Editing a helical minibinder against a Massilimicrobiota DUF4241 protein

The starting design was an 85-residue minibinder that laid its second and third helices against a largely loop-built surface of the target, a DUF4241 domain-containing protein from Massilimicrobiota. All structures and binding outcomes described here were computed, not measured.

Target sequence: MNNIEKITKRDNVEYIGDIELDKECTVSDPCYNMETWCMCKLKDMLPGNYHCFIKKNNDGLVSTLYIYHEKYIREPKTMIDFVSVDSGQAGFYDSDYFIKTRGKDDEEWKWYKEICSLTYHSDSSELTGGTKDKKCCVSSSGDGDGSYPLFIHKNTKGQIVSACIQYL

Starting binder sequence: MNYNFEELLAIANFFIRIAAREIERVSERAGIERLRRSVRYFSRQFDRQVHRLLSEGLTDAERDRLIDAKVKLIMLKLELKRMLQ

The predicted pose of the binder on its target:
């Protein structure tokens, strides 16, 4: 049984895609840019492919957004920061990707509006999260705007191999 | 109260206009904090209405216009956040 299958056996956990990360991952509401002082950065990522998941509560709201390096299944339990949310969304991004998309080059909020297509779904078959360009994953943030804890797990070499944002 | 597309867009555009004007007038921290809470509350209700309308069926054009209004609400929230820094 592969690691995606192992993780989706957990209660109410859904796979939403993969992203490729280098050593630095930005954790942020997609509406923030480089001039906004409310983005988190994870600087010691194990580079590679990450499986991305959402967990929903009994009301169908996203309670958690997770990423796991493809070789790891350990739940992230060490709280290191809080993620601010002002557009009812948050995500994990390769940092170079985020600079190029949301930074100074997001003319007319084009990239941001594409992110909204991942989190604004019809409710009858809802995935309220997704991945884009294999470099970002995003989800709705539970009840919406707020400040939510960010958890990580490090391998024995001190590299981050999993992370989550806990909304509910 | 459930709004249709035209009603929601009109209410959002009106709120954005009023909130933008109030941002230019407000100077005291307590006033800025109250305005931020008001914009965040409206934004949350707006998002709930958009999700409901999406589930009932919106054209791509209607969805895009509501997302444009969402961006304007976000810009107000970010300006208020900056003012409280």
């Amino acid at each position: 049984m592969n690691n995606i299958e192992k993780i989706t056996k957990r209660d109410n956990v859904e796979y939403i895609g993969d992203i490729e990360l280098d050593k630095e991952c930005t954790v942020s509401d997609p509406c923030y840019n480089m001039e906004t002082w409310c983005m988190c950065k994870l600087k010691d990522m194990l580079p590679g492919n990450y499986h991305c998941f959402i967990k929903k509560n009994n009301d169908g709201l996203v309670s958690t957004l997770y990423i796991y390096h493809e070789k790891y299944i350990r739940e992230p339990k060490t709280m290191i920061d809080f993620v601010s949310v002002d557009s009812g969304q948050a995500g994990f991004y390769d940092s170079d990707y985020f600079i190029k998309t949301r930074g100074k080059d997001d003319e007319e909020w084009k990239w941001y509006k594409e992110i909204c297509s991942l989190t604004y779904h019809s409710d009858s078959s809802e995935l309220t999260g997704g991945t884009k360009d294999k470099k970002c994953c995003v989800s709705s943030s539970g009840d919406g705007d707020g400040s939510y804890p960010l958890f990580i797990h490090k391998n024995t070499k001190g590299q981050i191999v999993s992370a989550c944002i806990q909304y509910l | 109260m459930n709004y249709n597309f035209e009603e929601l867009l009109a209410i959002a555009n009106f709120f954005i206009r009023i909130a933008a004007r109030e941002i230019e007038r407000v100077s005291e921290r307590a006033g800025i904090e109250r305005l931020r809470r008001s914009v965040r509350y409206f934004s949350r209700q707006f998002d709930r209405q958009v999700h409901r309308l999406l589930s009932e069926g919106l054209t791509d054009a209607e969805r895009d216009r509501l997302i444009d209004a969402k961006v304007k609400l976000i810009m107000l929230k970010l300006e208020l956040k900056r003012m409280l820094q």

On binder helix 2, Arg36 and Arg40 formed salt bridges with the target's Asp86, while Asp47, Val50, His51 and Leu54 gathered around the target's Tyr120. Helix 3 set Ile67, Val71, Ile74, Met75 and Leu78 along a patch that included the target's Tyr32, Trp109, Tyr112 and Cys116. Beside them, binder Lys70 hydrogen-bonded to target Ser87 and Tyr120, and binder Asp68, Lys77 and Lys81 paired with target Lys113, Asp145 and Asp86, respectively. Each design below was made from the best so far, called the parent, and compared with it.

1. Arg40→Trp and Ile74→Asn. Arg40 had paired with the target's Asp86, and Ile74 had rested against its Cys31, Ser87, Trp109 and Tyr112. Predicted binding was reduced. Trp40 hydrogen-bonded to target Asp86 and Asn74 to target Tyr112, but position 74 lost Cys31 and Trp109. A polar amide probably suited this largely nonpolar site poorly, though the edits were not separated.

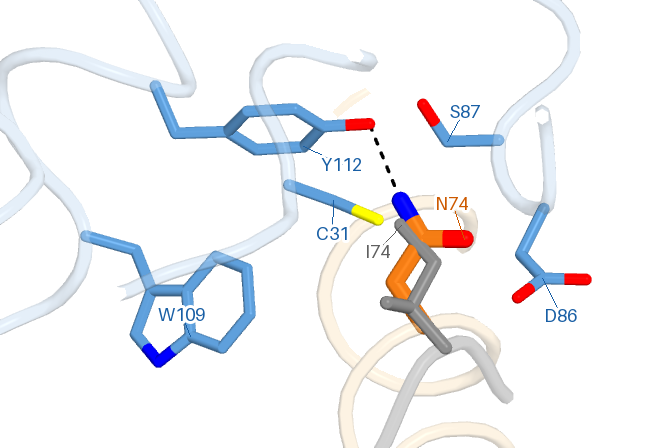
Ile74→Asn, with the old side chain in gray, the new one in orange, and target Cys31, Ser87, Trp109 and Tyr112 in blue. Throughout, dashed lines are the polar contacts of just the one model drawn; some don't hold up in repeat predictions, and the text doesn't count them.

2. Ser43→Leu, Ser55→Arg and Met75→Lys. The helix 2 serines had made little or no contact, and Met75 had lain against the target's Trp109. Predicted binding improved, and this design became the parent. Lys75 kept Trp109 and added a hydrogen bond to the target's Glu107 backbone, while Leu43 and Arg55 only grazed the surface. Lysine, able to lay its carbons along a ring and donate a hydrogen bond beyond it, was a plausible but unisolated contributor.

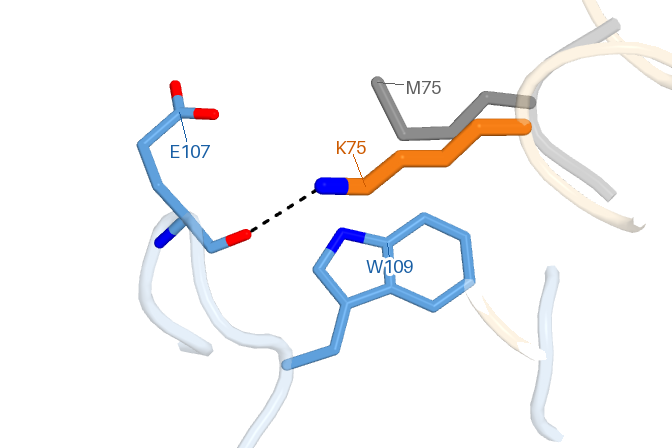
Met75→Lys beside target Glu107 and Trp109.

3. Ile74→Asp and Lys75→Glu. Both old residues had touched the target's Trp109, with Ile74 also meeting Cys31 and Ser87, and Lys75 bonding to Glu107. The pair reduced predicted binding. Asp74 hydrogen-bonded to target Tyr112 but gave up Cys31 and Trp109, and Glu75 lost the backbone bond. Partly burying one carboxylate and placing another near an acidic loop were both likely costs.

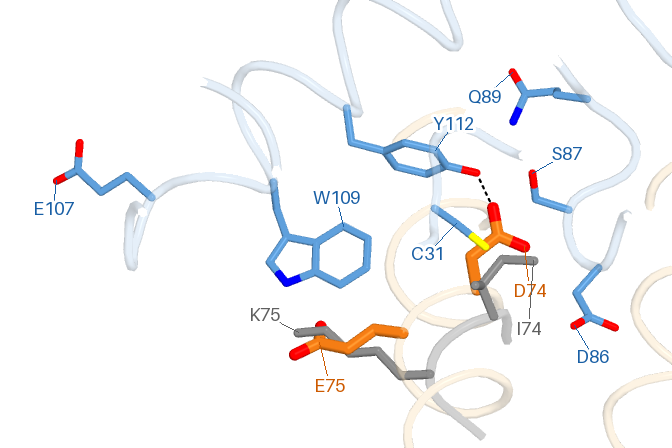
Ile74→Asp and Lys75→Glu with target Cys31, Ser87, Glu107, Trp109 and Tyr112.

4. Arg44→Trp, Arg63→Glu and Leu78→Tyr. Arg44 had skimmed the target's Asp143, Arg63 had leaned on its Tyr120, and Leu78 had sat against its Cys31, Tyr32 and Asp86. Predicted binding was sharply reduced. Trp44 and Tyr78 found hydrogen bonds to the target's Asp143 backbone and Asn33, respectively, but the packing at 63 and 78 fell away. The new bonds apparently could not repay that loss, and the added negative charge may have hurt too.

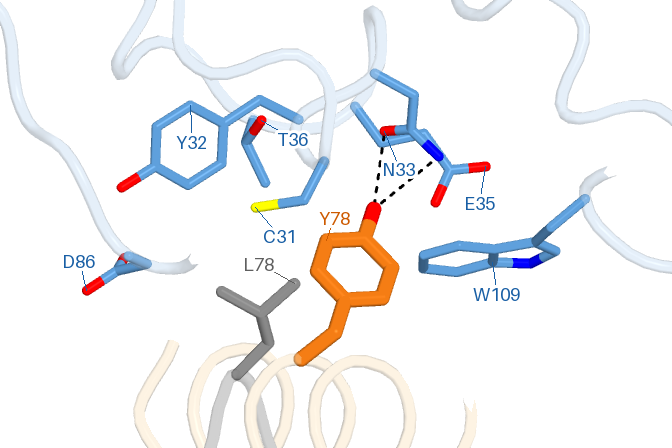
Leu78→Tyr among target Cys31, Tyr32, Asn33 and Asp86.

5. Phe46→Tyr, Arg55→Tyr and Lys70→Arg. Phe46 and Arg55 had been marginal, whereas Lys70 had hydrogen-bonded to both the Ser87 backbone and Tyr120 of the target. A large reduction in predicted binding followed. Neither new tyrosine held a contact, and Arg70 kept the Ser87 bond but lost the one to Tyr120. Its broad guanidinium may have fitted less well between these partners than lysine's compact amine.

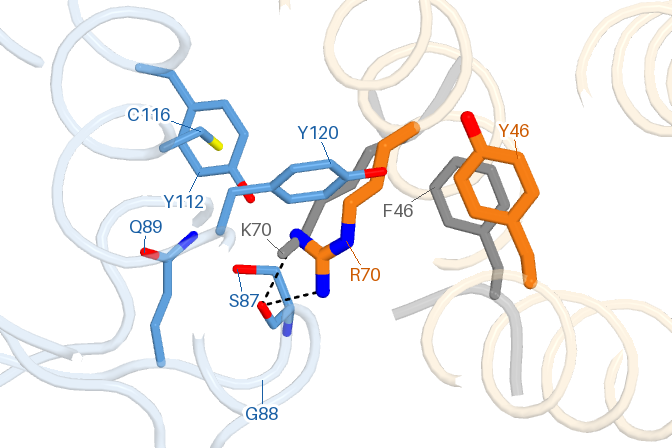
Lys70→Arg and Phe46→Tyr with target Ser87, Tyr112 and Tyr120.

6. Ile67→Met and Lys75→His. Ile67 had nestled against the target's Lys113, Cys116 and Tyr120, and Lys75 had spanned its Trp109 and Glu107. Here predicted binding was greatly reduced. Met67 lost target Lys113, and His75 touched Trp109 without bonding to Glu107. Methionine's unbranched shape, histidine's shorter reach, or both could have been responsible.

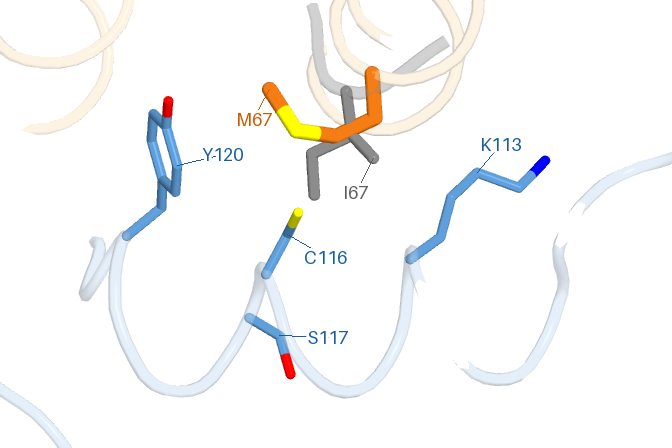
Ile67→Met against target Lys113, Cys116 and Tyr120.

7. Asp60→Glu, Leu78→Trp and Lys81→Arg. Asp60 had brushed the target's Ser122, Leu78 had met its Cys31, Tyr32 and Asp86, and Lys81 had touched its Trp37 and paired with Asp86. Predicted binding was much reduced. Glu60 made no lasting contact. Trp78 reached target Thr36 and Trp109 but left Asp86, and Arg81 lost both Trp37 and the salt bridge. The bulky indole may have kept this end of the helix from seating.

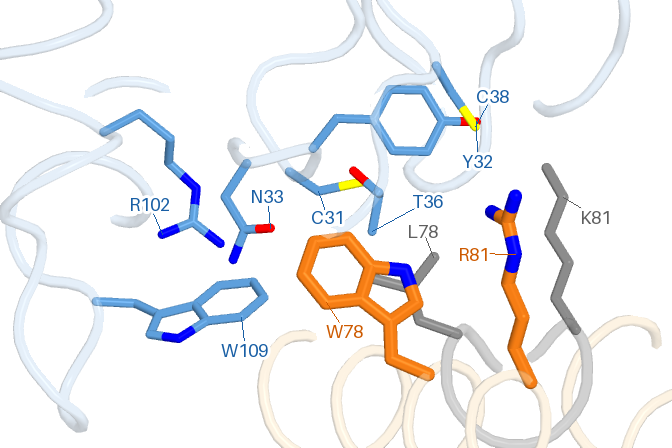
Leu78→Trp and Lys81→Arg near target Cys31, Tyr32, Thr36 and Trp109.

8. Asp47→Ser and Leu78→Lys. Asp47 had hydrogen-bonded to the target's Tyr120, and Leu78 had covered its Cys31 and Tyr32. Predicted binding was severely reduced, and the binder could not be placed reliably. With no contacts to read, I could only suspect that serine was too short to reach the tyrosine, or that charge was unwelcome at 78.

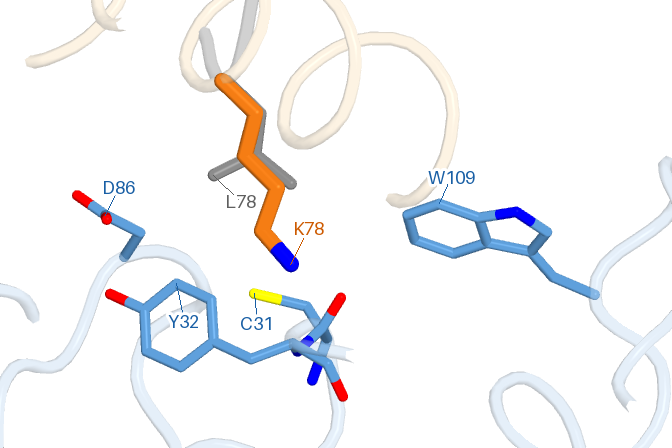
Leu78→Lys, laid onto the parent's pose, with target Cys31, Tyr32, Asp86 and Trp109.

9. Phe46→Tyr and Arg55→Ala. These helix 2 residues had only brushed the target's Tyr120 and Glu126, respectively. Predicted binding was essentially unchanged, and the parent was kept. Tyr46 remained marginal and Ala55 held no contact. Both positions seemed tolerant, which pointed toward Arg70 as the problem in design 5, although Tyr55 was not excluded.

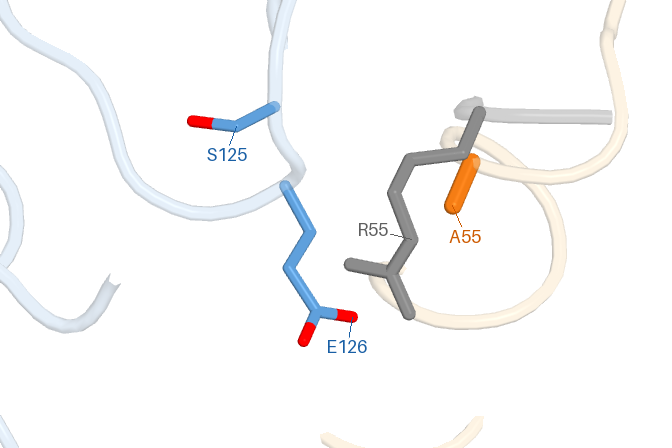
Arg55→Ala near target Ser125 and Glu126.

10. Leu54→Arg and Lys81→Arg. Leu54 had lain against the target's Tyr120 and Ser122, and Lys81 had engaged its Trp37 and Asp86. The edits left predicted binding about unchanged, so neither was carried forward. Arg54 kept Tyr120 and bonded to the backbone of target His121 and Ser124. Arg81 preserved lysine's contacts and added a hydrogen bond to target Tyr32. These bonds may merely have replaced ones to water. Arg81 by itself now looked an unlikely cause of the loss in design 7.

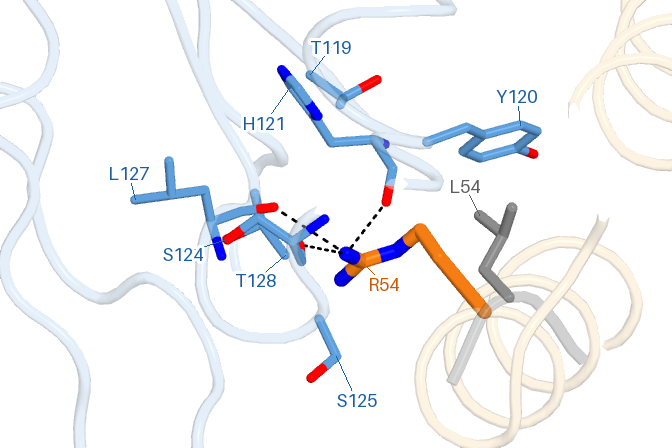
Leu54→Arg beside target Tyr120, His121 and Ser124.

11. Asp47→Met, Lys70→Tyr and Lys81→Met. Asp47 and Lys70 had both hydrogen-bonded to the target's Tyr120, and Lys81 had paired with its Asp86. Predicted binding was heavily reduced, with no dependable placement of the binder. Removing so much polar anchoring, while forcing a ring into position 70, probably explained it, but the blame could not be divided.

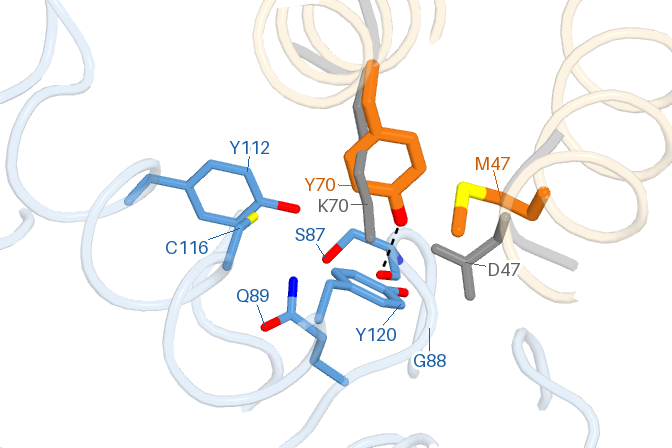
Lys70→Tyr and Asp47→Met with target Ser87, Tyr112 and Tyr120.

12. Lys70→Gln and Lys77→Glu. Lys70 had linked the target's Ser87 and Tyr120, while Lys77 had bonded to its Asp86 backbone and formed salt bridges with Asp86 and Asp145. The result was greatly reduced predicted binding. Gln70 traded its partners for target Tyr112. Glu77 sat close to target Asp86, and binder Asp47 now lay near target Asp145, so repulsion had likely replaced attraction.

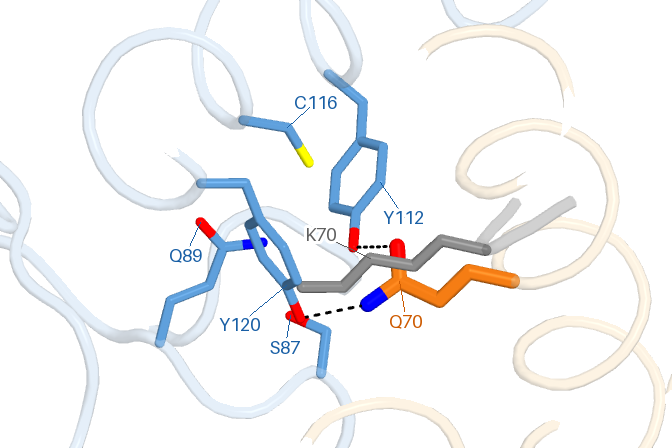
Lys70→Gln among target Ser87, Tyr112 and Tyr120.

13. Lys70→Gln, Lys75→Ala and Lys81→Arg. The lysines had held, in order, the target's Ser87 and Tyr120, its Glu107 and Trp109, and its Trp37 and Asp86. Predicted binding was strongly reduced. Gln70 bonded to target Tyr112 and Tyr120 but missed Ser87, Ala75 held nothing, and binder Ile74 slipped off target Trp109. Arg81 kept its salt bridge and had been tolerated in design 10, so the other edits were the likelier causes.

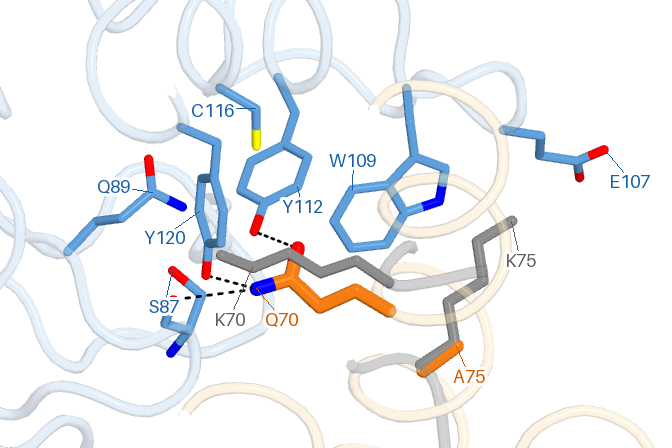
Lys70→Gln and Lys75→Ala with target Ser87, Glu107, Trp109, Tyr112 and Tyr120.

14. Arg63→His and Lys75→Arg. Arg63 had rested on the target's Tyr120, and Lys75 had lain along its Trp109 and bonded to the Glu107 backbone. Predicted binding was reduced by a wide margin. Yet His63 still touched Tyr120, and Arg75 kept both of lysine's interactions. The contacts did not explain this result.

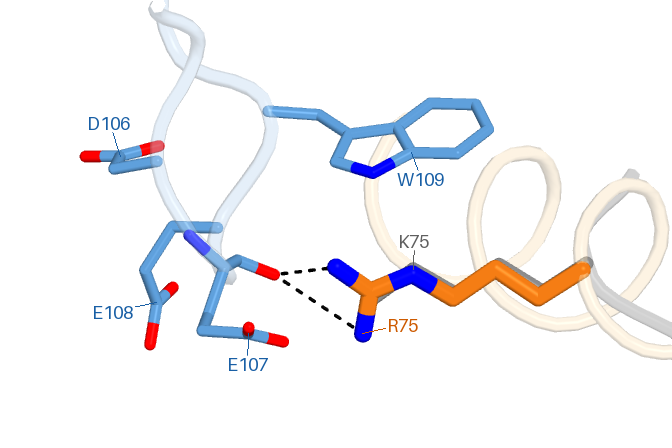
Lys75→Arg beside target Glu107 and Trp109.

15. Leu43→Gln and Ile67→Pro. Leu43 had scarcely reached the target's Asp86, while Ile67 had fitted against its Lys113, Cys116 and Tyr120. This pair greatly reduced predicted binding. Gln43 stayed marginal and Pro67 lost Tyr120. Farther along, binder Lys75 lost its bond to target Glu107, and binder Leu78 left target Asp86. Proline lacks the amide hydrogen a helix needs and may have distorted helix 3.

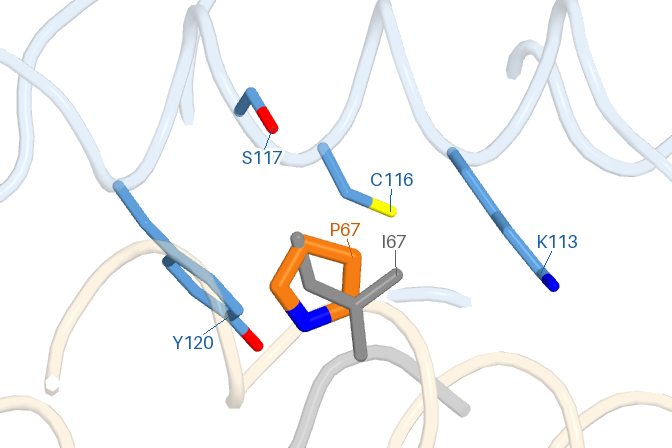
Ile67→Pro against target Lys113, Cys116 and Tyr120.

16. Arg40→Thr and Ile74→Leu. In the parent, Arg40 had only grazed the target's Asp145, and Ile74 had touched its Cys31, Ser87 and Trp109. Predicted binding was improved, making this the new parent. Thr40 held no contact, while Leu74 kept isoleucine's partners and added target Tyr112. Binder Lys75 also gained a salt bridge with target Glu107. Leucine, branching farther from the backbone, probably filled the site better, though Thr40 may have contributed.

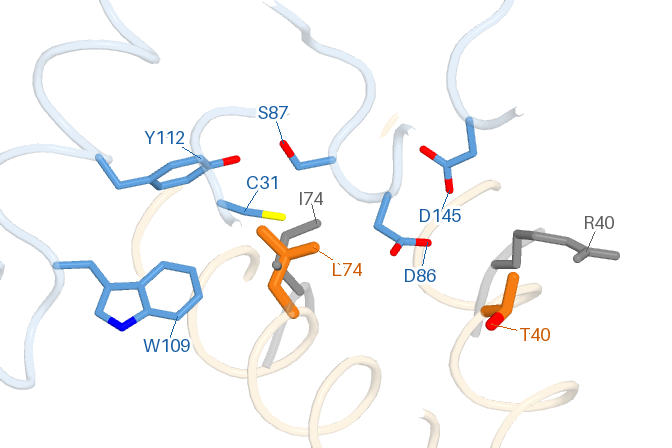
Ile74→Leu and Arg40→Thr with target Cys31, Ser87, Trp109, Tyr112 and Asp145.

17. Ile67→Val, Leu78→Lys and Lys81→Phe. Ile67 had met the target's Lys113, Cys116 and Tyr120, Leu78 its Tyr32 and Asp86, and Lys81 its Trp37 and Asp86. Predicted binding was far reduced, and the binder shifted on the target. Val67 kept its contacts, but Lys78 moved to target Trp109, Phe81 held nothing, and the Lys75 salt bridge disappeared. Losing the nonpolar packing at 78 and the charge pair at 81 probably unseated this end of the helix.

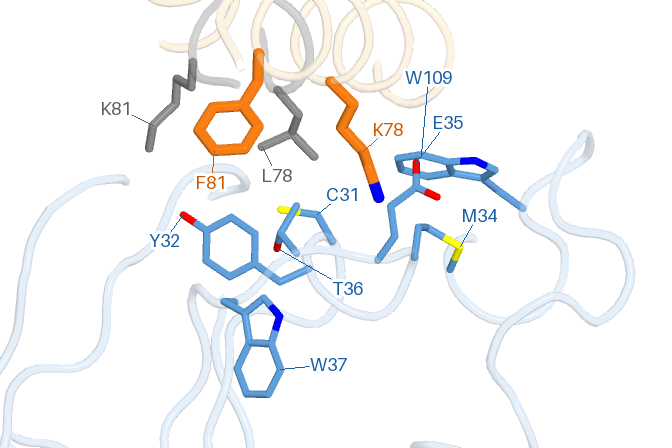
Leu78→Lys and Lys81→Phe near target Tyr32, Trp37 and Trp109.

Design 16 was the best overall. It carried Arg40→Thr, Ser43→Leu, Ser55→Arg, Ile74→Leu and Met75→Lys, its interface was confidently modelled, and its predicted binding was greatly improved over the start.

Final binder sequence: MNYNFEELLAIANFFIRIAAREIERVSERAGIERLRRSVTYFLRQFDRQVHRLLREGLTDAERDRLIDAKVKLLKLKLELKRMLQ

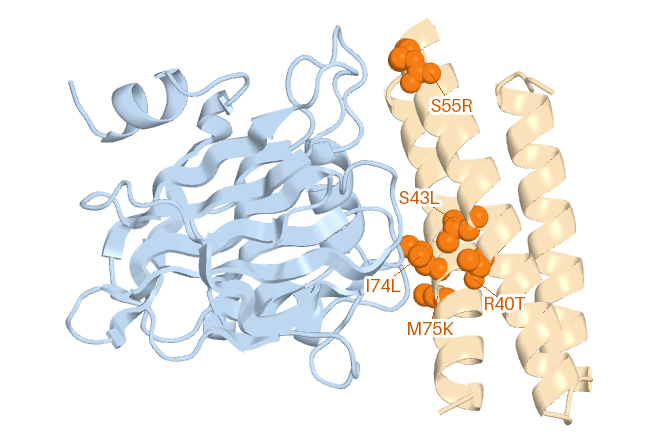
The final complex, with the target in pale blue, the binder in pale orange, and side chains that differ from the start as orange spheres.

Because edits always came in groups, the preferences at single positions remained inferences. The predictions favored an aliphatic ridge on binder helix 3: Ile67 against target Lys113, Cys116 and Tyr120, Val71 and Leu74 against target Trp109 and Tyr112, and Leu78 against target Tyr32. Around that ridge they favored lysines, at 70 for the target's Ser87 backbone and Tyr120, at 75 for its Trp109 and Glu107, and at 77 and 81 for its acidic patch around Asp86. Arginine could serve at 81, but designs carrying it at 70 or 75 fared poorly.

The target's Tyr120 was best held by hydrogen bonds from binder Asp47 and Lys70, with Val50, His51, Leu54 and Arg63 around its ring. Binder Asp68 paired with target Lys113 but was never varied, nor was Val71. Binder positions 40, 46, 54 and 55 allowed some freedom. The predictions argued against polar residues at 74, rings or charge at 78, acids at 75 or 77, proline in helix 3, and giving up snug packing for a new hydrogen bond.